Fitting a minibinder to a cupin surface

This site poses a problem of mixed chemistry: charged side chains, nonpolar rings and backbone groups lie close together, and a binder must compensate for the water it displaces from the polar ones. The target is a cupin type-1 domain-containing protein from Blastopirellula marina.

Target sequence: MDIVNLNDAPPFTTKDGSEIRELLAHRNSCIEKQSLAEARLPPGTSTTAHYHPKTEEIYYITHGQGRMQIGDELKDVVVGDSIAIPPGQVHQITNTGSETLRLLCCCAPAYEHDDTILVEPEEG

Starting minibinder, 89 residues: LKFRIKNEGMRGKEDFSEEEIEEIIKSALEKLEELENIDEDIEIKEPIGPFNMEAWVVPQKGTIQENLYIKSKDGKRLQINLELEEIKR

Structure prediction before any mutation:
Amino acid sequence: MDIVNLNDAPPFTTKDGSEIRELLAHRNSCIEKQSLAEARLPPGTSTTAHYHPKTEEIYYITHGQGRMQIGDELKDVVVGDSIAIPPGQVHQITNTGSETLRLLCCCAPAYEHDDTILVEPEEG
Amino acid sequence: LKFRIKNEGMRGKEDFSEEEIEEIIKSALEKLEELENIDEDIEIKEPIGPFNMEAWVVPQKGTIQENLYIKSKDGKRLQINLELEEIKR
């Protein structure tokens, strides 16, 4: 039985700049078709805007508060909110609070780095 | 290229010897140090001794993230997440 406690998952910074704790995915468990991770953002920081050509995502806010952008739509989000992110939609979340923003990320199909496309600002 | 390990996290290390873990990390670093630069994401899939290894190498601002996923033939799993900082001297 594959069980991981969040506090035993090693953190790392992922491509969008958030601190990720991988919980269950095909490389670390028996789950093959979806993945679960926790993302954390310090106060006043944002993920890099990005999209996933294949993967749909659900964000579930567990701590703090933020502002979610999907395409041209912008909404404040709080603990307990579930956010649906269709494939191909550019999205970005900002921590608007004074505490660490924490959220669960569910991906189907499972998260892959090459399925994460950053939206760069002007050429810099 | 030369790197120091700025941060290291592991999951599943209790199923592997310290010598096996040290060899895996050393091999992973040596492969990165052979590259001239790391400007884009790199996926590495190749064995290390008796183990299958997959690695994602992601350039960051000022560091490099390397995520290692190791599987033994009997299904034991090791995950190593390394934050690497380039050494200039």

All structures and binding changes here come from computation, and none has been checked by experiment. Each mutant is built on and compared with the reference, the best design so far. Edited residues always belong to the binder, and their contact partners to the target.

Q: Mutant 1 changes Asp41 to Gln, Gln65 to Tyr, Tyr69 to Trp and Asn81 to Trp. Asp41 forms a salt bridge with target Lys15, Gln65 and Asn81 touch Phe12, and Tyr69 meets Arg27 and hydrogen-bonds to Glu22. Does this weaken or strengthen the association?

A: It is predicted to weaken it greatly. No reliable binding geometry emerges. The larger aromatic rings may crowd the interface, though the lost charge could also matter.

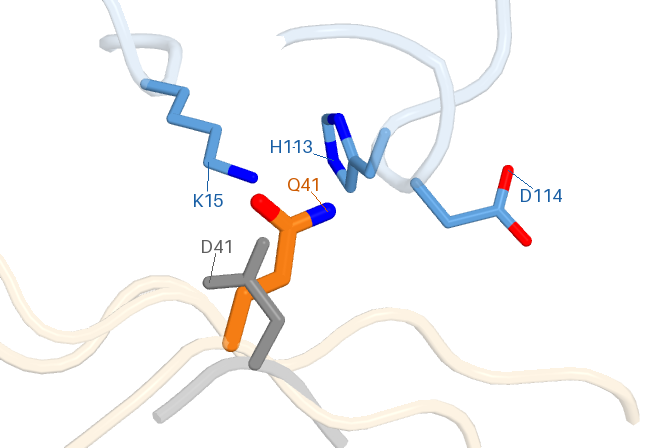
Asp41 to Gln is overlaid on the earlier pose, with the old side chain gray, the new one orange, and target Lys15, His113 and Asp114 blue. The close-ups each come from a single predicted structure, whose polar contacts are dashed; the text goes by what most predictions agree on, which may be fewer bonds.

Q: Mutant 2 changes Gly9 to Lys, Ser27 to Lys, Val57 to Arg and Gln65 to Glu. Gly9 grazes target Pro10 and Gln65 rests on Phe12, while the others lack steady contacts. Does binding rise?

A: No, predicted binding falls. The binder's placement is uncertain, but a carboxylate beside nonpolar target Phe12 may be costly.

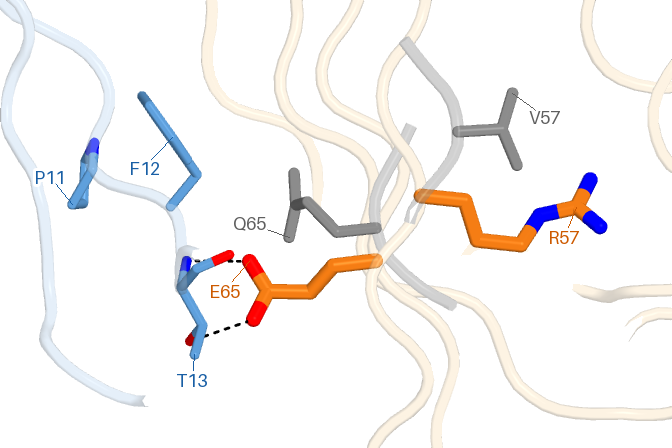
Gln65 to Glu and Val57 to Arg appear with target Pro11, Phe12 and Thr13.

Q: Mutant 3 changes Gly9 to Val, Asp39 to Glu, Glu66 to Ala and Gln79 to Trp. Only Gly9, near target Pro10, and Gln79, hydrogen-bonded to Glu22, reach the site. Is this a help, a hindrance or neither?

A: A large predicted hindrance, with no dependable complex. Tryptophan may fit poorly where a slimmer amide makes a hydrogen bond, but that edit is not isolated.

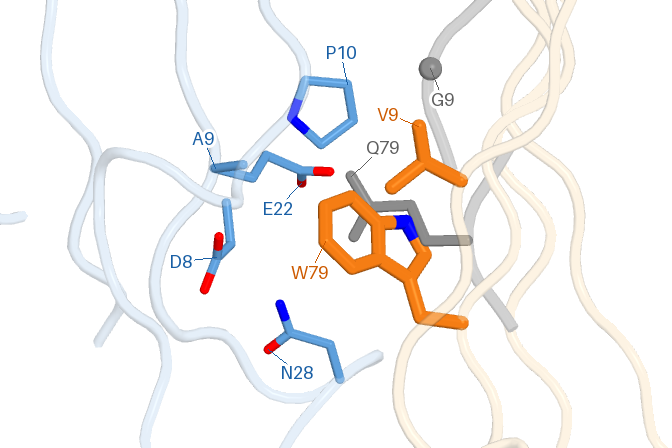
Gln79 to Trp and Gly9 to Val appear with target Pro10, Glu22 and Asn28.

Q: Mutant 4 changes Met10 to Ile, Met53 to Leu, Glu54 to Asp and Glu66 to Ala. Met10 brushes target Pro10, Glu54 in strand 3 pairs with Arg27, and the others have no steady partner. Would one anticipate weaker binding?

A: No, better binding is predicted, and this becomes the reference. Asp54 keeps the salt bridge and also lies against target Arg27 and His113, despite the like charge of Glu112 nearby. The other edits leave their contacts unchanged. The shorter acid may fit more snugly, although the credit belongs to the whole set.

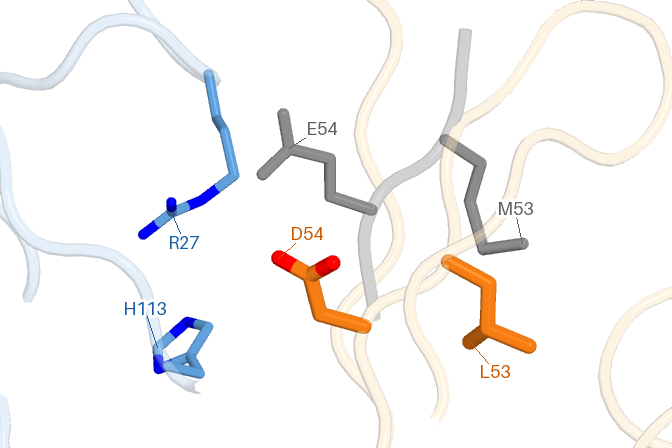
Glu54 to Asp and Met53 to Leu appear with target Arg27 and His113, the old binder overlaid on the new pose.

Q: Mutant 5 changes Gly9 to Asn and Arg11 to Lys in strand 1. Gly9 skims target Pro10, while Arg11 touches Val4, Pro10 and Asn28 and hydrogen-bonds to the backbone of Glu22 and Leu23. Is the association weakened or strengthened?

A: Strengthened, in the prediction, and both edits join the reference. Asn9 settles against target Pro10 and Pro11 and bonds to the Pro11 backbone. Lys11 keeps only the Val4 and Pro10 contacts.

Elsewhere, binder Trp56 gains a hydrogen bond to the backbone of target Thr13, and binder Gln60 to that of Asp16 and Ser46. Binder Asp54 loses its salt bridge, and binder Tyr69 leaves target Glu22. The new backbone bonds plausibly outweigh these losses.

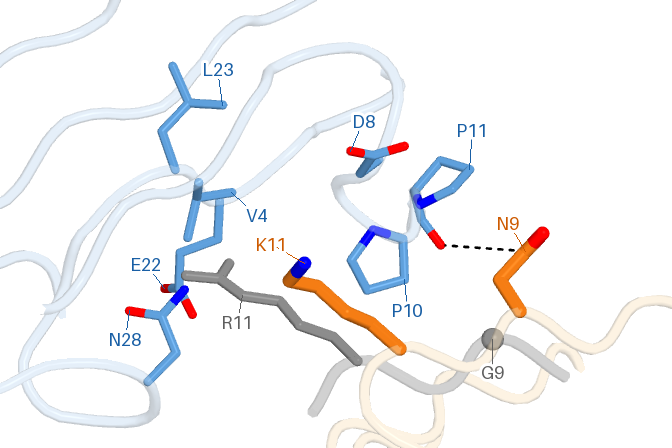
Arg11 to Lys and Gly9 to Asn appear with target Val4, Pro10, Pro11, Glu22 and Asn28.

Q: Mutant 6 changes Ile10 to Met, Lys11 to Arg, Trp56 to Gly and Val57 to Arg. Ile10 and Lys11 sit by target Pro10, and Val57 grazes Lys15. Trp56, in strand 3, spans Phe12, Thr14, Lys15 and His113. Does binding increase?

A: No, computed binding falls steeply. Met10 and Arg11 keep their predecessors' contacts, Arg57 has no steady partner, and Gly56 scarcely reaches target His113. Binder Tyr69 regains target Glu22, but binder Lys71 loses its backbone bonds to His26 and Ser29. Removing the broad indole ring is the likeliest cause.

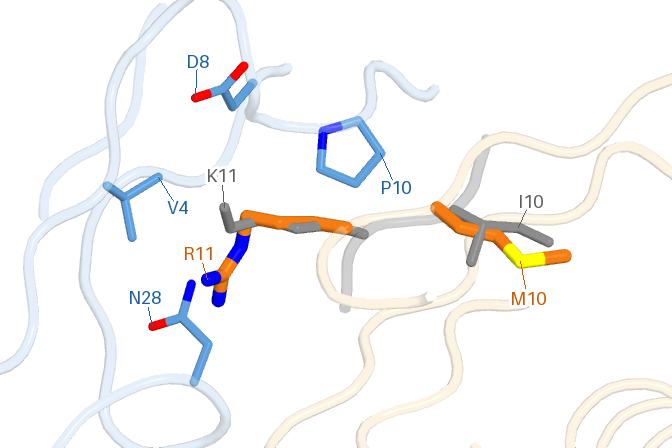
Lys11 to Arg and Ile10 to Met appear with target Val4, Asp8, Pro10 and Asn28.

Q: Mutant 7 changes Lys11 to Gly, Asn67 to Asp, Lys71 to Arg and Asn81 to Phe. Lys11 touches target Val4 and Pro10, and both asparagines touch Phe12. Asn81 also bonds to the Pro10 and Pro11 backbone. Lys71, in strand 4, holds His26 and Ser29 and pairs with Glu32. What is the verdict?

A: A major predicted hindrance, leaving the pose unresolved. One possible reason is that a phenyl ring cannot replace the hydrogen bonds of the Asn81 amide.

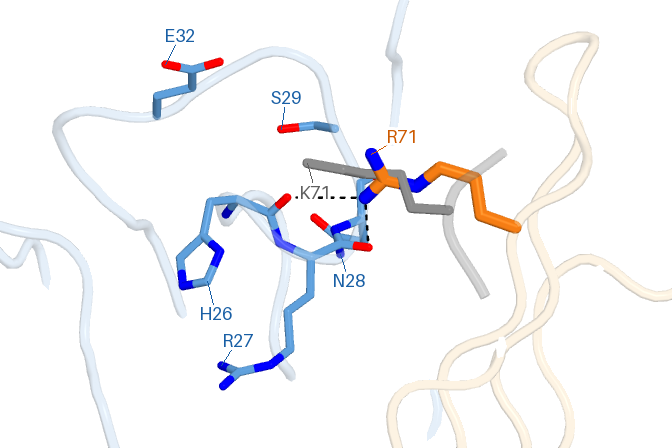
Lys71 to Arg appears with target His26, Ser29 and Glu32.

Q: Mutant 8 changes Asn9 to Ser, Asp54 to Glu, Asn67 to Gln and Gln79 to Trp. Their partners include target Pro11, His113, Phe12 and Pro10, respectively. Should one expect it to bind less well?

A: Yes, far weaker binding is expected. No trustworthy pose shows why, but the first three edits preserve polarity while altering reach, and the last adds bulk, so fit may suffer.

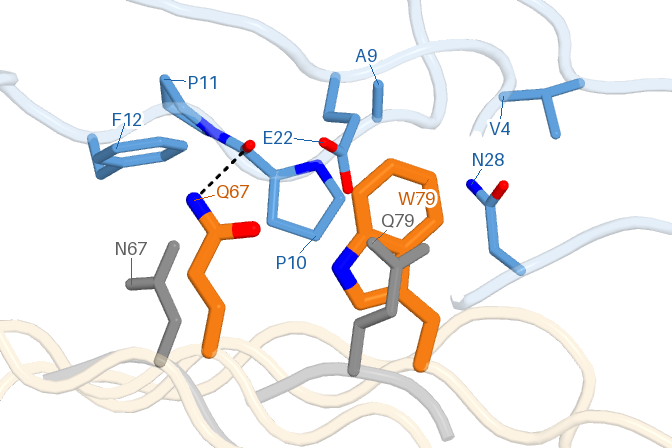
Gln79 to Trp and Asn67 to Gln appear with target Pro10, Phe12 and Asn28.

Q: Mutant 9 changes Trp56 to Asn and Gln79 to Arg. Trp56 covers target Phe12 and its neighbours, and Gln79 in strand 5 meets Pro10 and Asn28. Does this weaken or strengthen binding?

A: It weakens predicted binding sharply, and the binder finds no clear seat. Lost aromatic surface, a new charge beside target Pro10, or both could be responsible.

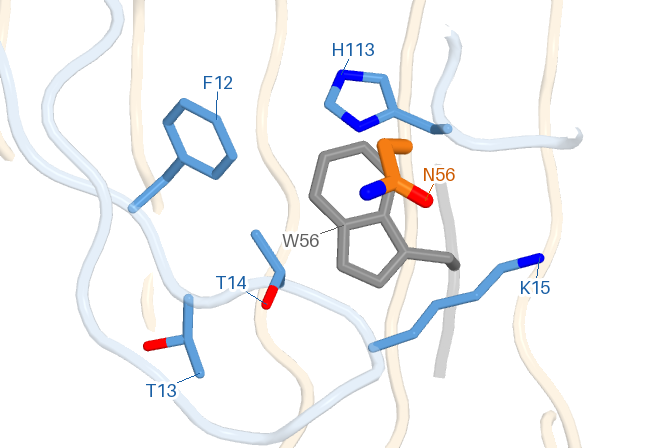
Trp56 to Asn is overlaid on the earlier pose with target Phe12, Thr14, Lys15 and His113.

Q: Mutant 10 changes Lys11 to Pro, beside target Val4 and Pro10, and Lys71 to Arg, beside His26, Ser29 and Glu32. Does binding rise?

A: No, predicted binding drops a long way, with no reliable contacts to inspect. Proline lacks a backbone NH and may disrupt strand 1, while arginine keeps the charge but alters hydrogen-bond geometry.

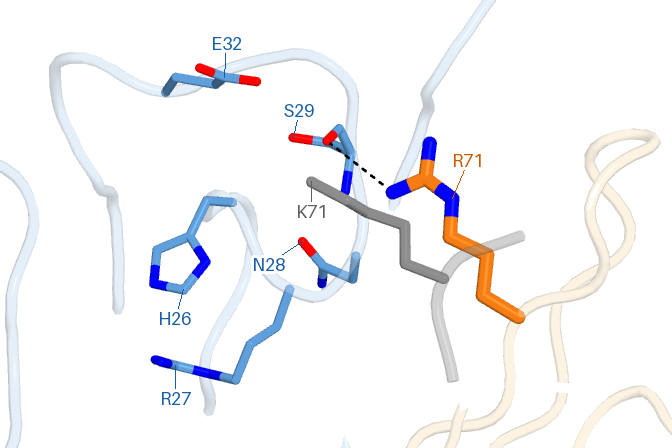
Lys71 to Arg appears with target His26 through Ser29 and Glu32.

Q: Mutant 11 changes only Val58 to Ala, in strand 3, where valine rests against target Thr13. Help, hindrance or neither?

A: A large hindrance in the prediction, and the pose becomes uncertain. Valine's branched side chain probably supplies close packing, and may also steady the strand better than alanine.

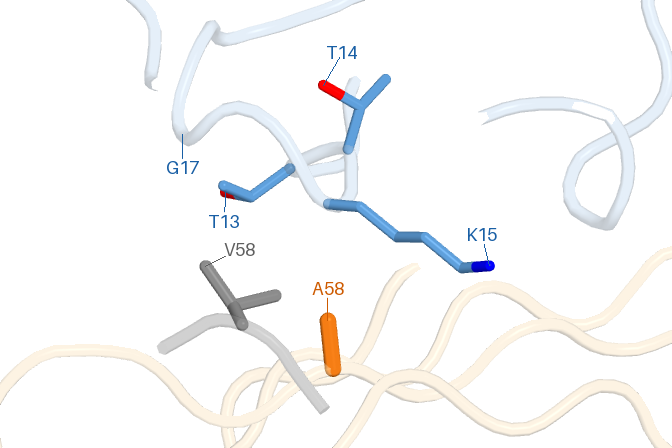
Val58 to Ala is overlaid on the earlier pose with target Thr13, Thr14, Lys15 and Gly17.

Q: Mutant 12 changes Glu43 to Leu, Asp54 to Ala, Asn67 to Tyr and Lys71 to Ile. Glu43 and Lys71 form salt bridges with target Lys15 and Glu32, Asp54 touches His113, and Asn67 touches Phe12. Would one anticipate weaker binding?

A: Yes, much weaker binding is predicted, without a convincing complex. Hydrophobic replacements may leave the target's charges unpaired.

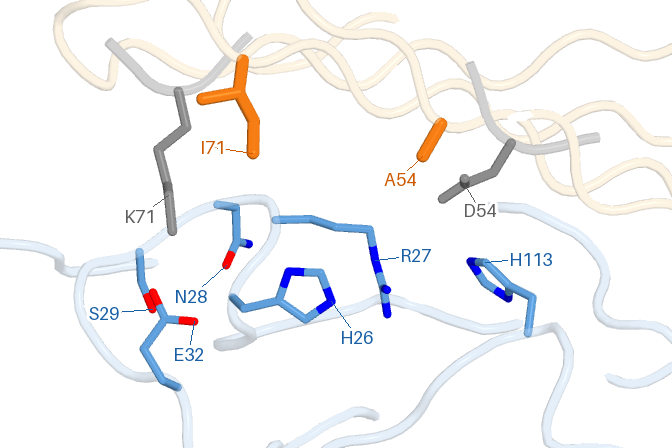
Lys71 to Ile and Asp54 to Ala are overlaid on the earlier pose with target His26, Glu32 and His113.

Q: Mutant 13 changes Glu43 to Tyr, Trp56 to Tyr, Gln60 to Asn and Arg77 to Pro. Glu43 and Trp56 both contact target Lys15, Gln60 bonds from a loop to Asp16, Ser46 and Thr48, and Arg77 pairs with Asp2. Is the association weaker or stronger?

A: Far weaker, as computed, with no settled placement. Removed charges, a shorter amide and a proline in strand 5 are all plausible causes.

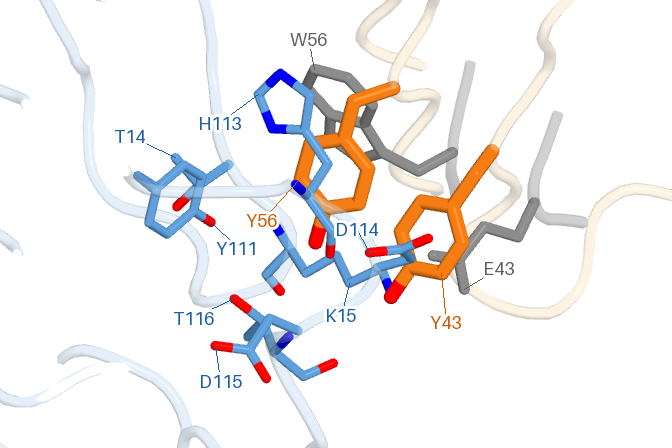
Trp56 to Tyr and Glu43 to Tyr are overlaid on the earlier pose with target Lys15, His113 and Asp114.

Q: Mutant 14 changes Lys11 to Leu, against target Val4 and Pro10, and Lys71 to Tyr, against His26, Ser29 and Glu32. Does binding go up?

A: No, predicted binding falls heavily. The geometry is unclear, but tyrosine cannot form lysine's salt bridge with target Glu32, which may contribute.

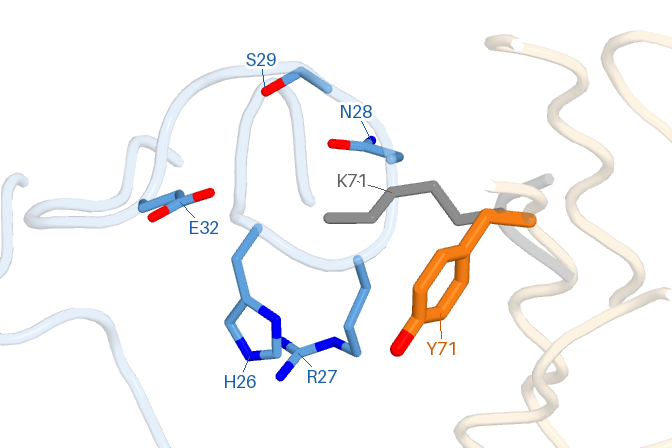
Lys71 to Tyr appears with target His26, Ser29 and Glu32.

Q: Mutant 15 changes Gln65 to Ile and Asn67 to Tyr in strand 4. Both amides lie on target Phe12, and Gln65 bonds to the Thr13 backbone. Do the edits help or hinder?

A: They are predicted to hinder greatly, and no firm pose results. Nonpolar groups might seem suited to phenylalanine, but isoleucine's side chain cannot hydrogen-bond, and tyrosine may be too large.

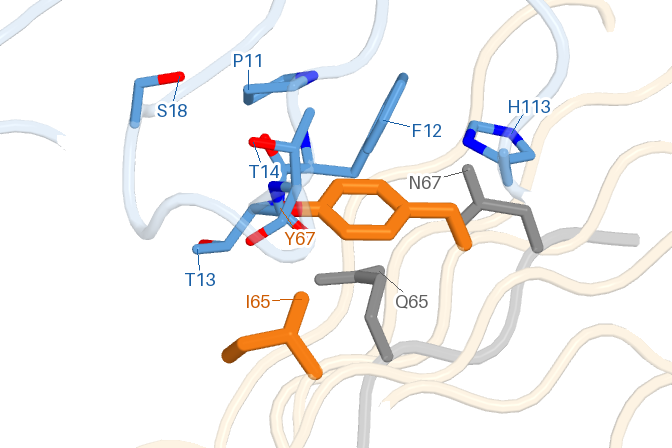
Asn67 to Tyr and Gln65 to Ile are overlaid on the earlier pose with target Phe12 and Thr13.

Q: Mutant 16 changes Glu43 to His, Lys45 to Arg, Asn67 to Gln and Lys71 to Leu. Glu43 pairs with target Lys15, Lys45 with Glu112 and Asp114, and Lys71 with Glu32, while Asn67 touches Phe12. Is poorer binding to be expected?

A: Yes, far poorer binding is expected, and the arrangement is uncertain. Losing the charges at binder positions 43 and 71 may be part of the reason.

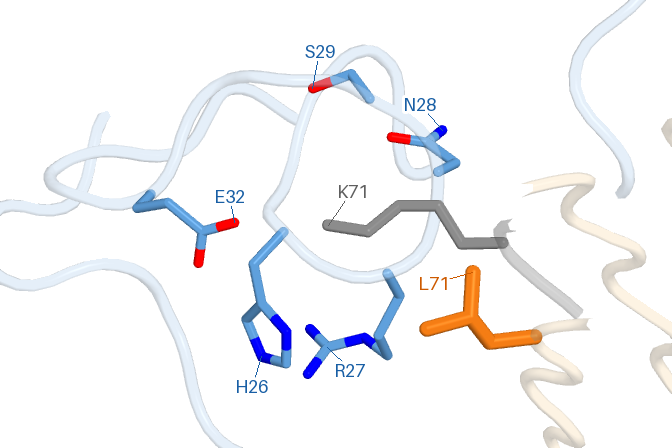
Lys71 to Leu is overlaid on the earlier pose with target His26, Ser29 and Glu32.

Q: Mutant 17 changes only Val57 to Arg, in strand 3, where valine just brushes target Lys15. Does this weaken or strengthen the association?

A: It strengthens the predicted association, and this becomes the reference. Arg57 still only grazes target Lys15, while binder Lys11 leaves Val4 and binder Gln79 leaves Asn28. The contacts do not explain the gain. It does suggest that this edit is not what harms mutant 6.

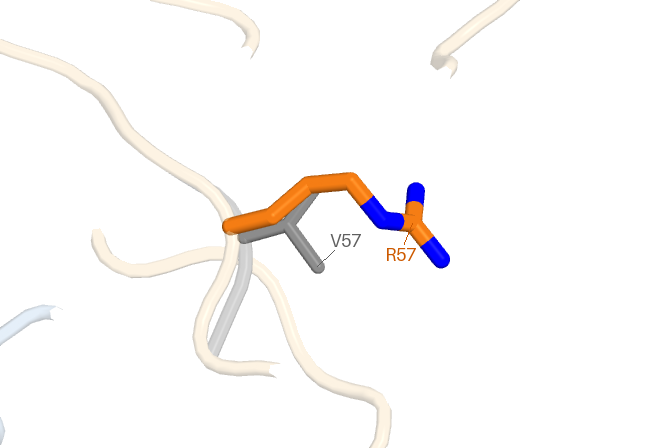
Val57 to Arg appears with no target residue close enough to draw.

Q: Mutant 18 changes only Trp56 to Asn. Trp56 touches target Phe12, Thr14, Lys15 and His113 and bonds to the Thr13 backbone. Does binding rise?

A: No, predicted binding plunges, and no credible pose remains. This edit alone is enough, probably because a small amide cannot span the surface that the indole covers.

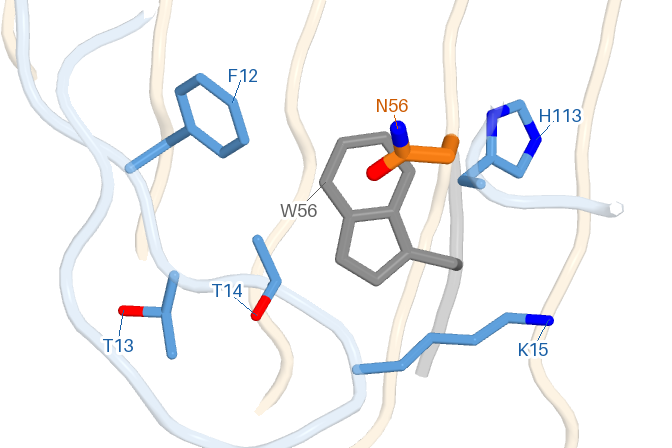
Trp56 to Asn is overlaid on the earlier pose with target Phe12 through Lys15 and His113.

The best design is mutant 17, which has a confidently modelled interface and is predicted to bind far better than the start. It carries Gly9 to Asn, Met10 to Ile, Arg11 to Lys, Met53 to Leu, Glu54 to Asp, Val57 to Arg and Glu66 to Ala.

Final sequence: LKFRIKNENIKGKEDFSEEEIEEIIKSALEKLEELENIDEDIEIKEPIGPFNLDAWRVPQKGTIQANLYIKSKDGKRLQINLELEEIKR

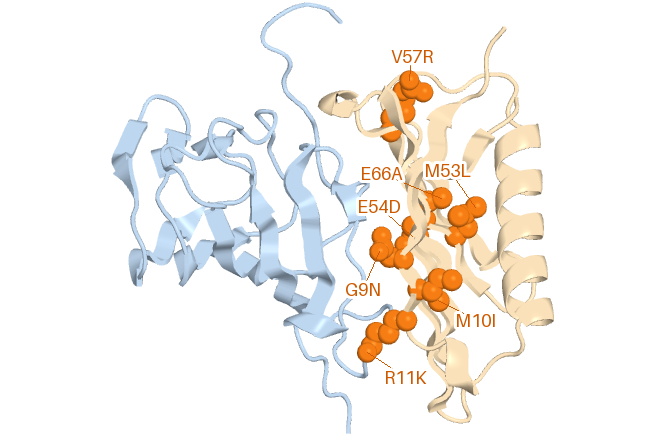
The final complex shows the target in pale blue and the binder in pale orange, with side chains that differ from the start as orange spheres.

The predictions favor a binder that covers target Phe12 through Lys15 with a broad aromatic, Trp56, and a branched nonpolar residue, Val58. Single edits support both, and also favor Arg57 for reasons that remain unclear.

Other preferences rest on contacts and grouped edits. Binder amides Asn9, Gln60, Gln65 and Asn81 bond to the target's backbone, while Asn67 and Gln79 lie against its Phe12 and Pro10. The short acid Asp54 meets target His113. Positive binder residues Lys45, Lys71 and Arg77 pair with target Asp114, Glu32 and Asp2. The predictions argue against shrinking binder positions 56 or 58 and, less directly, against replacing Lys71, putting proline in the contact strands, or trading interface amides for bulky aromatics.